Exploring a minibinder for a bacterial N-acetyltransferase

The target is a bacterial N-acetyltransferase: MGVEIRPAVNSDIPELARMVGEMAAYHESIDERVRFDWKEIRAASRWLKLVLERDHHAVWVADHGEGILVGYLWVHLRRLREGYQPPIVGYISHAVLEEHWRGKGLMRQMLDAAYDWFRAKGVDVVTLGVNHRNWGGSAAWYRLGFQDWSHERRLELKPKP

The starting binder is: MAEKFLKVMEEANRRLKKVVKKLRKKLEKGKLSEEIIFDEFEDEYRKIKRKIKKKLKGKSRYIALMLVTFIINDDIIDVVEELEEAQK

Folding the sequences together gives this model.
Amino acid sequence: MGVEIRPAVNSDIPELARMVGEMAAYHESIDERVRFDWKEIRAASRWLKLVLERDHHAVWVADHGEGILVGYLWVHLRRLREGYQPPIVGYISHAVLEEHWRGKGLMRQMLDAAYDWFRAKGVDVVTLGVNHRNWGGSAAWYRLGFQDWSHERRLELKPKP
Amino acid sequence: MAEKFLKVMEEANRRLKKVVKKLRKKLEKGKLSEEIIFDEFEDEYRKIKRKIKKKLKGKSRYIALMLVTFIINDDIIDVVEELEEAQK
């Protein structure tokens, strides 16, 4: 039974809300045993859905079967304030993959889908923050072609032939 | 606790919609710039962030702040696109 990389659908949103809550525990130094209860998951899910319905966000999931998610990639567009070129960049907000599923090309598959999505939006630079619970360390992102940019890394996408 | 999260998010969304309305009125009058767009959203974000930090804690606070920044980022893109279209 393999893991399927696919776009997120509405039925994934409660599981995504849970996983985003686990990212919050990591980020905020909250004890991971502190639960994000089902009422909070439902409330968060309503707002995650509304954000995902907007044009500038996309999410891919790693589905282990029947909507059991082992990872996700959440990206969006970002307008830069200072008028530097390019004025709009892609941004990788969350790149999450459970440890047992790393090293199998799954994150690469989600990233490739995101790069196609960015290209379709007319974006040719992709950035990410350094302080998220990212799937890989700095070396992994540099091997994927990212370079330092202030407090972010970037990748210039090549045009498709 | 869930009700508090929803109440905070509904108010934040209402405030951001007001900013978008205000900016679109400025656009109609030919008085909108990118600098104004960013300044208005930054000012409103500070107010919303303060309220979120006051009313929410833990995972709920993190998710609310994240969602608000996502909405603002998306609204900025929308309003800048409208400005650029009007300048053609």

Every structure and binding outcome here comes from prediction rather than experiment.

Q: The starting binder is our reference, the design to beat. Its Glu10 rests on target Trp47, and its Ile63 on target Val20 and Phe36. With Glu10→Lys + Ile63→Val, would the predicted complex be more or less stable?

A: Much less stable. No reliable binding arrangement emerges, so the reference stands. One mutation reverses a charge and the other removes a methyl group, but the old contacts do not explain so large a drop.

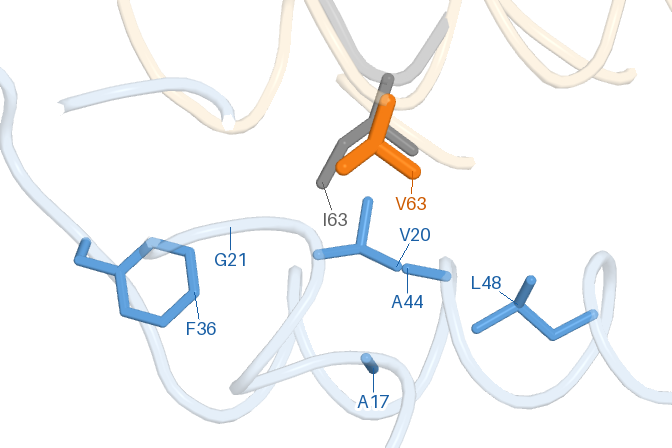
Ile63→Val near target Val20 and Phe36, with the old side chain gray, the new one orange and target residues blue. Only one of the repeated predictions is pictured each time, with dashes for its possible hydrogen bonds; only those that persist from model to model count as bonds in the text.

Q: Binder Asn13 touches target Trp47, Asp39 pairs with target Arg81, Ser60 hydrogen-bonds to target Glu40, and Leu67 lies against target Trp47, Leu48 and Val51. Is Asn13→Met + Asp39→Glu + Ser60→Lys + Leu67→Arg predicted to bind better, worse or the same?

A: Far worse, with no convincing placement on the target. Arg67 is a plausible culprit, since it brings a charge to a hydrophobic patch, though the other mutations may contribute.

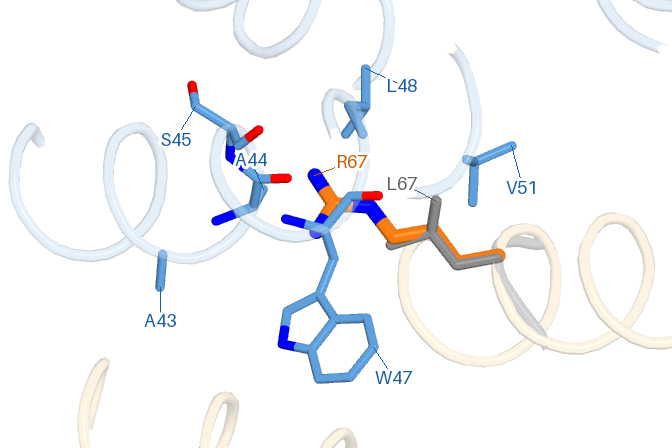
Leu67→Arg overlaid on the reference pose, beside target Trp47, Leu48 and Val51.

Q: Binder Glu35 grazes target Arg81. Leu67 and Ile71 both touch target Val51, while Phe70 sits among target Val51, His57, Trp74, His76 and Ser93. Does Glu35→Asp + Leu67→Tyr + Phe70→Ile + Ile71→Glu improve predicted binding?

A: No, it is a large regression, and the complex becomes uncertain. Three side chains around target Val51 change together, and the added bulk at 67 or charge at 71 may suit that nonpolar surface poorly.

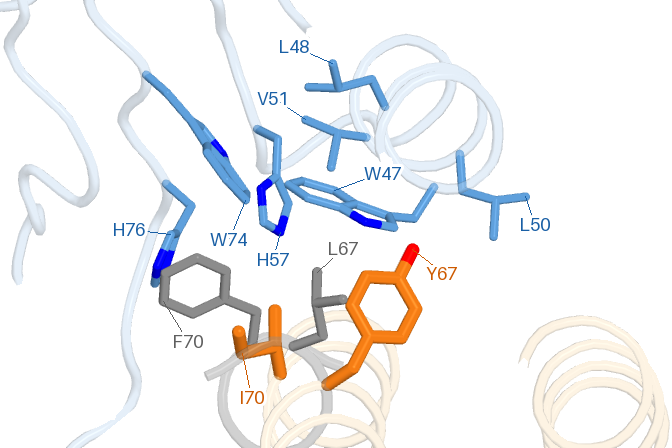
Phe70→Ile and Leu67→Tyr with target Trp47, Val51, His57 and Trp74.

Q: Binder Tyr62 lies on target Ala24, His27 and Glu28, and Glu84 forms a salt bridge with target Arg79. Ile63 and Phe70 sit as described above. Is Tyr62→Lys + Ile63→Leu + Phe70→Ile + Glu84→Arg predicted to be the better binder?

A: No, it is predicted far worse and finds no dependable pose. Arg84 would face another arginine, replacing attraction with repulsion, and position 62 loses its aromatic ring. Either could matter.

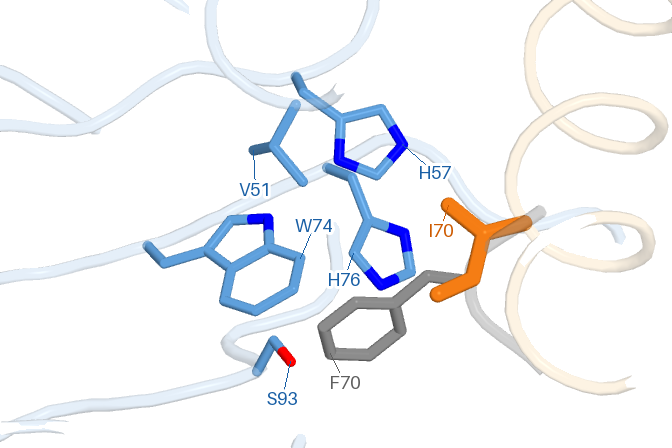
Phe70→Ile among target Val51, His57, Trp74, His76 and Ser93.

Q: Binder Ala2 touches target Lys39, Met9 and Leu67 both contact target Trp47, and Phe70 meets the target's strands. If Ala2→Trp + Met9→Asp + Leu67→Trp + Phe70→His went in, would the modelled complex gain or lose stability?

A: It would lose a great deal, leaving no trustworthy structure. Asp9 offers little nonpolar surface to the target's tryptophan, and Trp67 may be too large for the space leucine occupies.

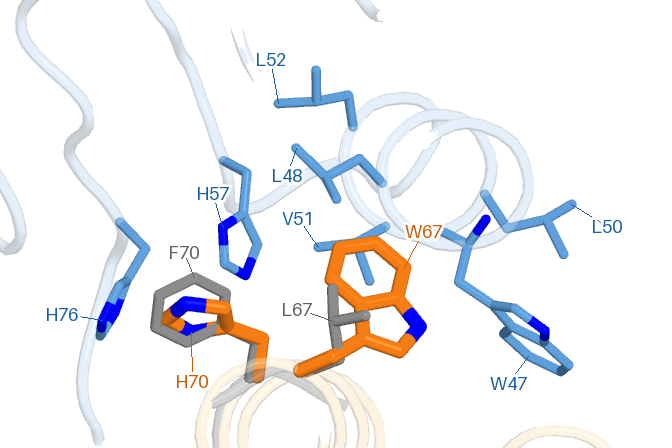
Phe70→His and Leu67→Trp overlaid on the reference pose, near target Trp47, Val51 and His76.

Q: Binder Asp74 forms a salt bridge with target Arg54 and a hydrogen bond with target His56, and Val80 leans on target Arg79. Is predicted binding better, worse or unchanged with Asp74→Gln + Val80→Tyr?

A: Much worse, and the binder's position is unresolved. Glutamine is longer than aspartate and uncharged, so it cannot keep the salt bridge. That loss or crowding by Tyr80 could be responsible.

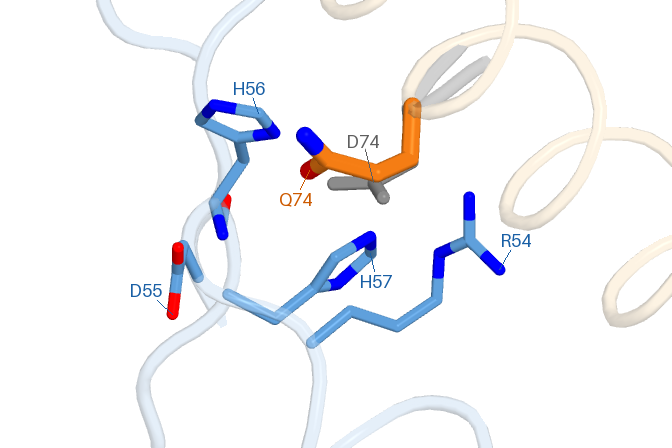
Asp74→Gln overlaid on the reference pose, beside target Arg54, His56 and His57.

Q: Binder Leu6 touches target Ala43 and Arg46, while Lys49 makes no lasting contact. Phe70 lies by target His57 and His76, and Ile77 meets target His56, Leu77 and Arg78. Is Leu6→Asp + Lys49→Glu + Phe70→Asn + Ile77→Leu a predicted improvement?

A: Yes, and this variant becomes the reference. Asp6 forms a salt bridge with target Arg46 and a hydrogen bond with target Trp47. Asn70 still touches target Val51 and His57 and adds a hydrogen bond to target His76. The binder's Leu77 now reaches target Arg79 and Ile88, while Glu49 stays out of contact. Nearby, binder Asp74 gains a hydrogen bond to target His57, and binder Met66 trades target Val20 for Trp74.

The gain plausibly comes from giving polar target groups polar partners where hydrophobic side chains had only leaned on them, although no mutation can be credited alone.

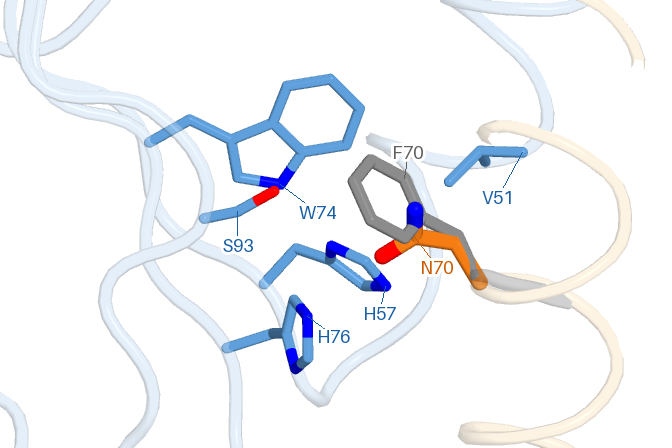
Phe70→Asn among target Val51, His57, Trp74 and His76.

Q: Binder Met9 touches target Trp47, Glu34 pairs with target Arg79 close to target Glu82, Tyr62 covers target Ala24, His27 and Glu28, and Met66 meets target Trp74 and His94. Is Met9→Trp + Glu34→Trp + Tyr62→Ile + Met66→Asn expected to outperform the reference?

A: No, it is predicted far worse, without a credible docking arrangement. It gives up a salt bridge and shrinks two packing side chains, which probably outweighs any relief of repulsion from target Glu82.

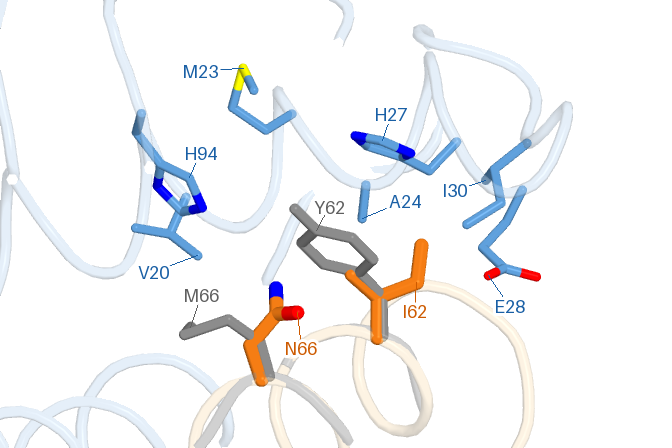
Tyr62→Ile and Met66→Asn overlaid on the reference pose, near target Ala24, His27 and His94.

Q: Binder Ala2 touches target Lys39. Glu10 now pairs with target Arg46, Glu42 pairs with target Arg81, and Asn73 hydrogen-bonds to target His76 and the backbone of target Leu77. Would Ala2→Ile + Glu10→Asp + Glu42→Leu + Asn73→Ile make the computed complex more or less stable?

A: Far less stable, with no well-defined pose. The side chains of Leu42 and Ile73 can form neither salt bridges nor hydrogen bonds, so they likely leave polar target groups short of partners.

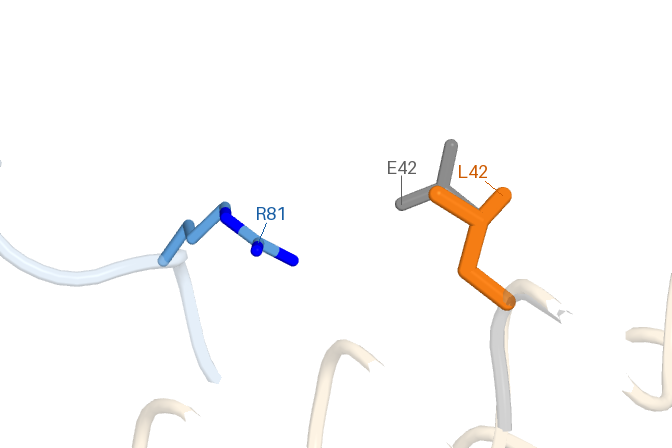
Glu42→Leu overlaid on the reference pose, next to target Arg81.

Q: Binder Asp6 and Glu10 both engage target Arg46 and Trp47, Ala2 touches target Lys39, and Glu84 pairs with target Arg79. Does Ala2→Ile + Asp6→Lys + Glu10→Asp + Glu84→Tyr come out better, worse or the same in predicted binding?

A: Far worse, and the complex cannot be modelled with confidence. Lys6 puts a positive charge beside target Arg46, and Tyr84 removes an acidic partner from target Arg79. Both changes probably hurt against such basic surfaces.

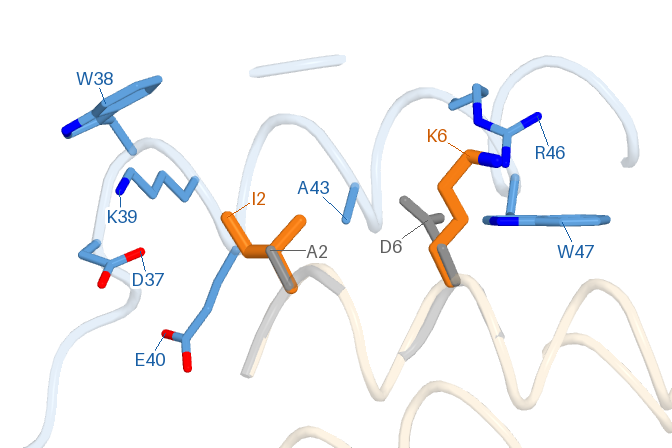
Asp6→Lys and Ala2→Ile overlaid on the reference pose, near target Lys39, Arg46 and Trp47.

Q: Binder Ala2 sits by target Lys39, Ile63 touches target Val20, Phe36 and Ala44, and Asn70 bonds to target His76. Binder Leu77 meets target His56, Leu77, Arg79 and Ile88. Does Ala2→Glu + Ile63→Met + Asn70→Thr + Leu77→Asn improve the binding prediction?

A: No, it regresses sharply and yields no reliable pose. Threonine may be too short to reproduce the hydrogen bond to target His76, while Asn77 sacrifices hydrophobic packing.

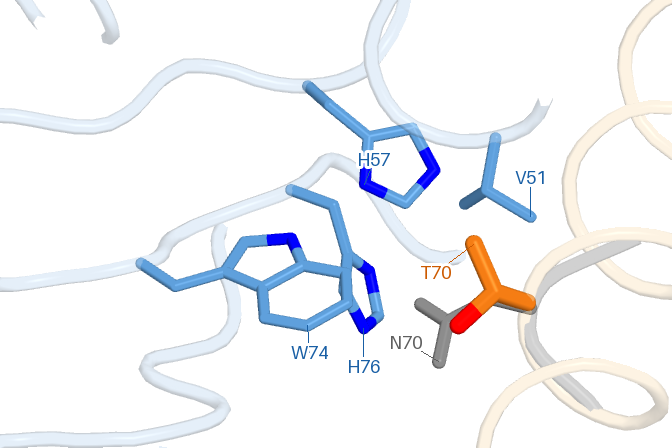
Asn70→Thr overlaid on the reference pose, among target Val51, His57, Trp74 and His76.

Q: Binder Glu10 pairs with target Arg46, and both it and Asn13 touch target Trp47. Is Glu10→Lys + Asn13→Tyr predicted to be the stronger binder?

A: Yes, it is predicted better and becomes the reference. Lys10 loses the salt bridge but still lies against target Trp47, while Tyr13 contacts both that tryptophan and target Leu50. Elsewhere, binder Ile63 loses touch with target Val20 and Ala44.

The tyrosine ring may help by covering more hydrophobic surface, though it is not tested alone. Binder Asp6 still pairs with target Arg46, which could make Glu10 dispensable. Glu10→Lys also appeared in the first variant, so its effect seems to depend on context.

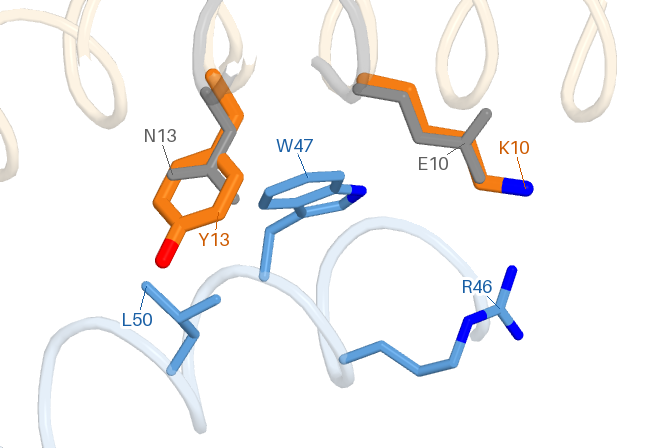
Asn13→Tyr and Glu10→Lys beside target Arg46, Trp47 and Leu50.

Q: Binder Tyr13 covers target Trp47 and Leu50, Glu35 lies near the like-charged target Glu82, Leu67 meets target Trp47, Leu48 and Val51, and Asp78 pairs with target Arg54. With Tyr13→Gln + Glu35→Lys + Leu67→Phe + Asp78→Ser, is the modelled complex more or less stable?

A: Much less stable. Gln13 keeps target Trp47 but loses Leu50, Ser78 makes no lasting contact, and Lys35 only brushes target Arg81 and Glu82. Phe67 keeps leucine's three partners, yet binder Asp6 and Lys10 both lose their interactions with target Trp47. The larger ring may disturb the fit there, and the missing salt bridge probably adds to the cost.

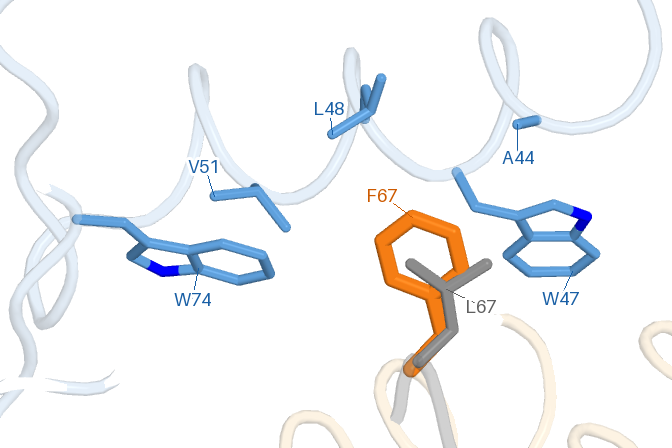
Leu67→Phe with target Trp47, Leu48 and Val51.

Q: Binder Asp6 bonds to target Arg46 and Trp47, and Asn73 to target His76 and the backbone of target Leu77. Is Asp6→Tyr + Asn73→Gln better, worse or the same for predicted binding?

A: Far worse, with no clear binding arrangement. Tyrosine cannot keep the salt bridge. Glutamine retains an amide, but its extra carbon may put that group out of register with its partners.

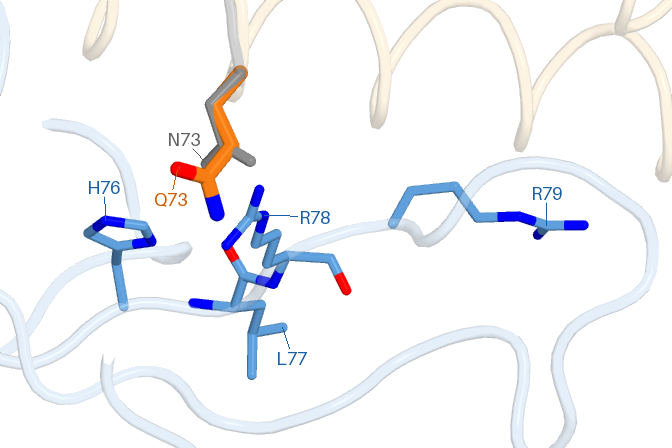
Asn73→Gln overlaid on the reference pose, beside target His76, Leu77 and Arg78.

Q: Binder Lys59 lies on target Ala24, Ala25 and Phe36 and hydrogen-bonds to the backbone of target Val34. Ile63 touches target Phe36, while Ile48 and Thr69 have no regular target partners. Does Ile48→Leu + Lys59→Pro + Ile63→Val + Thr69→Ser improve predicted binding?

A: Yes, and it takes over as the reference. Pro59 keeps all three packing partners without the hydrogen bond, Val63 still touches target Phe36, and Leu48 and Ser69 remain out of contact. These contacts do not explain the gain. Proline may steady the start of the binder's third helix, where its rigid ring fits well. Both mutations from the first variant are now carried forward, so that early result did not rule out either one.

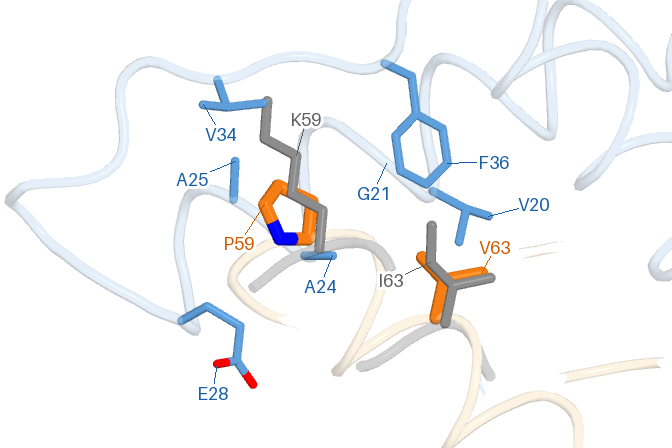
Lys59→Pro and Ile63→Val near target Ala24, Ala25, Val34 and Phe36.

Q: Binder Ala2 touches target Lys39 and Glu40, Glu42 pairs with target Arg81, and Pro59 and Tyr62 flank target Ala24. Is Ala2→Arg + Glu42→Tyr + Pro59→Glu + Tyr62→Trp predicted to bind better than the reference?

A: No, it is predicted far worse and has no convincing pose. Tyr42 forfeits a salt bridge, Glu59 brings an acid toward a part of the target that already carries glutamates, and Trp62 adds bulk. Their effects cannot be separated.

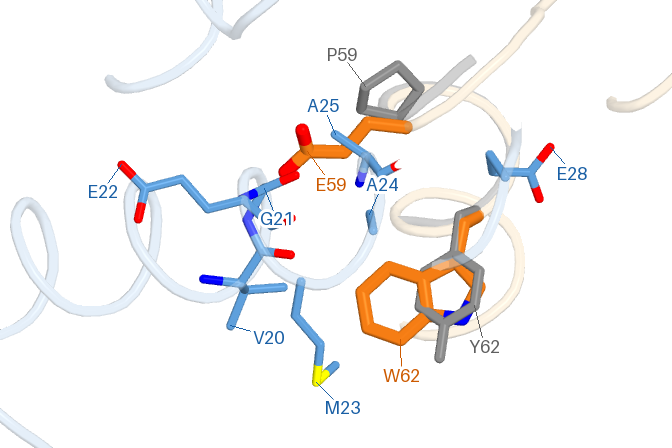
Pro59→Glu and Tyr62→Trp overlaid on the reference pose, near target Glu22, Ala24 and Glu28.

The best design overall carries Leu6→Asp + Glu10→Lys + Asn13→Tyr + Ile48→Leu + Lys49→Glu + Lys59→Pro + Ile63→Val + Thr69→Ser + Phe70→Asn + Ile77→Leu. It is predicted to bind far better than the start, with a confidently modelled interface.

Its sequence is: MAEKFDKVMKEAYRRLKKVVKKLRKKLEKGKLSEEIIFDEFEDEYRKLERKIKKKLKGPSRYVALMLVSNIINDDILDVVEELEEAQK

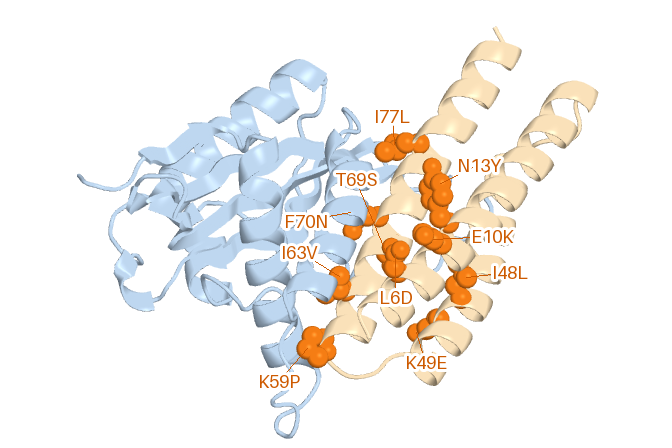
The final complex, with the target pale blue, the binder pale orange and the side chains changed from the start as orange spheres.

The predictions favor a binder that covers the target's hydrophobic patches. Binder Met9, Lys10, Tyr13 and Leu67 surround target Trp47, with the tyrosine extending to target Leu50. Compact binder Pro59 and Val63 meet target Phe36, alongside aromatic Tyr62 on target Ala24. Binder Met66 packs against target Trp74, and binder Leu77 against the target's own Leu77.

They also favor short polar side chains at the target's histidines, with binder Asn70 and Asn73 bonding to His76 and binder Asp74 to His56 and His57. The target's arginines call for acids: binder Asp6 for Arg46, Asp78 for Arg54, Glu34 and Glu84 for Arg79, and Asp39 and Glu42 for Arg81.

Because mutations always came in groups, the cautions are inferences. The predictions argue against removing those acids, placing positive charges at binder position 6 or 84, swapping the asparagines at 70 and 73 or the aspartate at 74, and putting a charged or aromatic side chain at 67.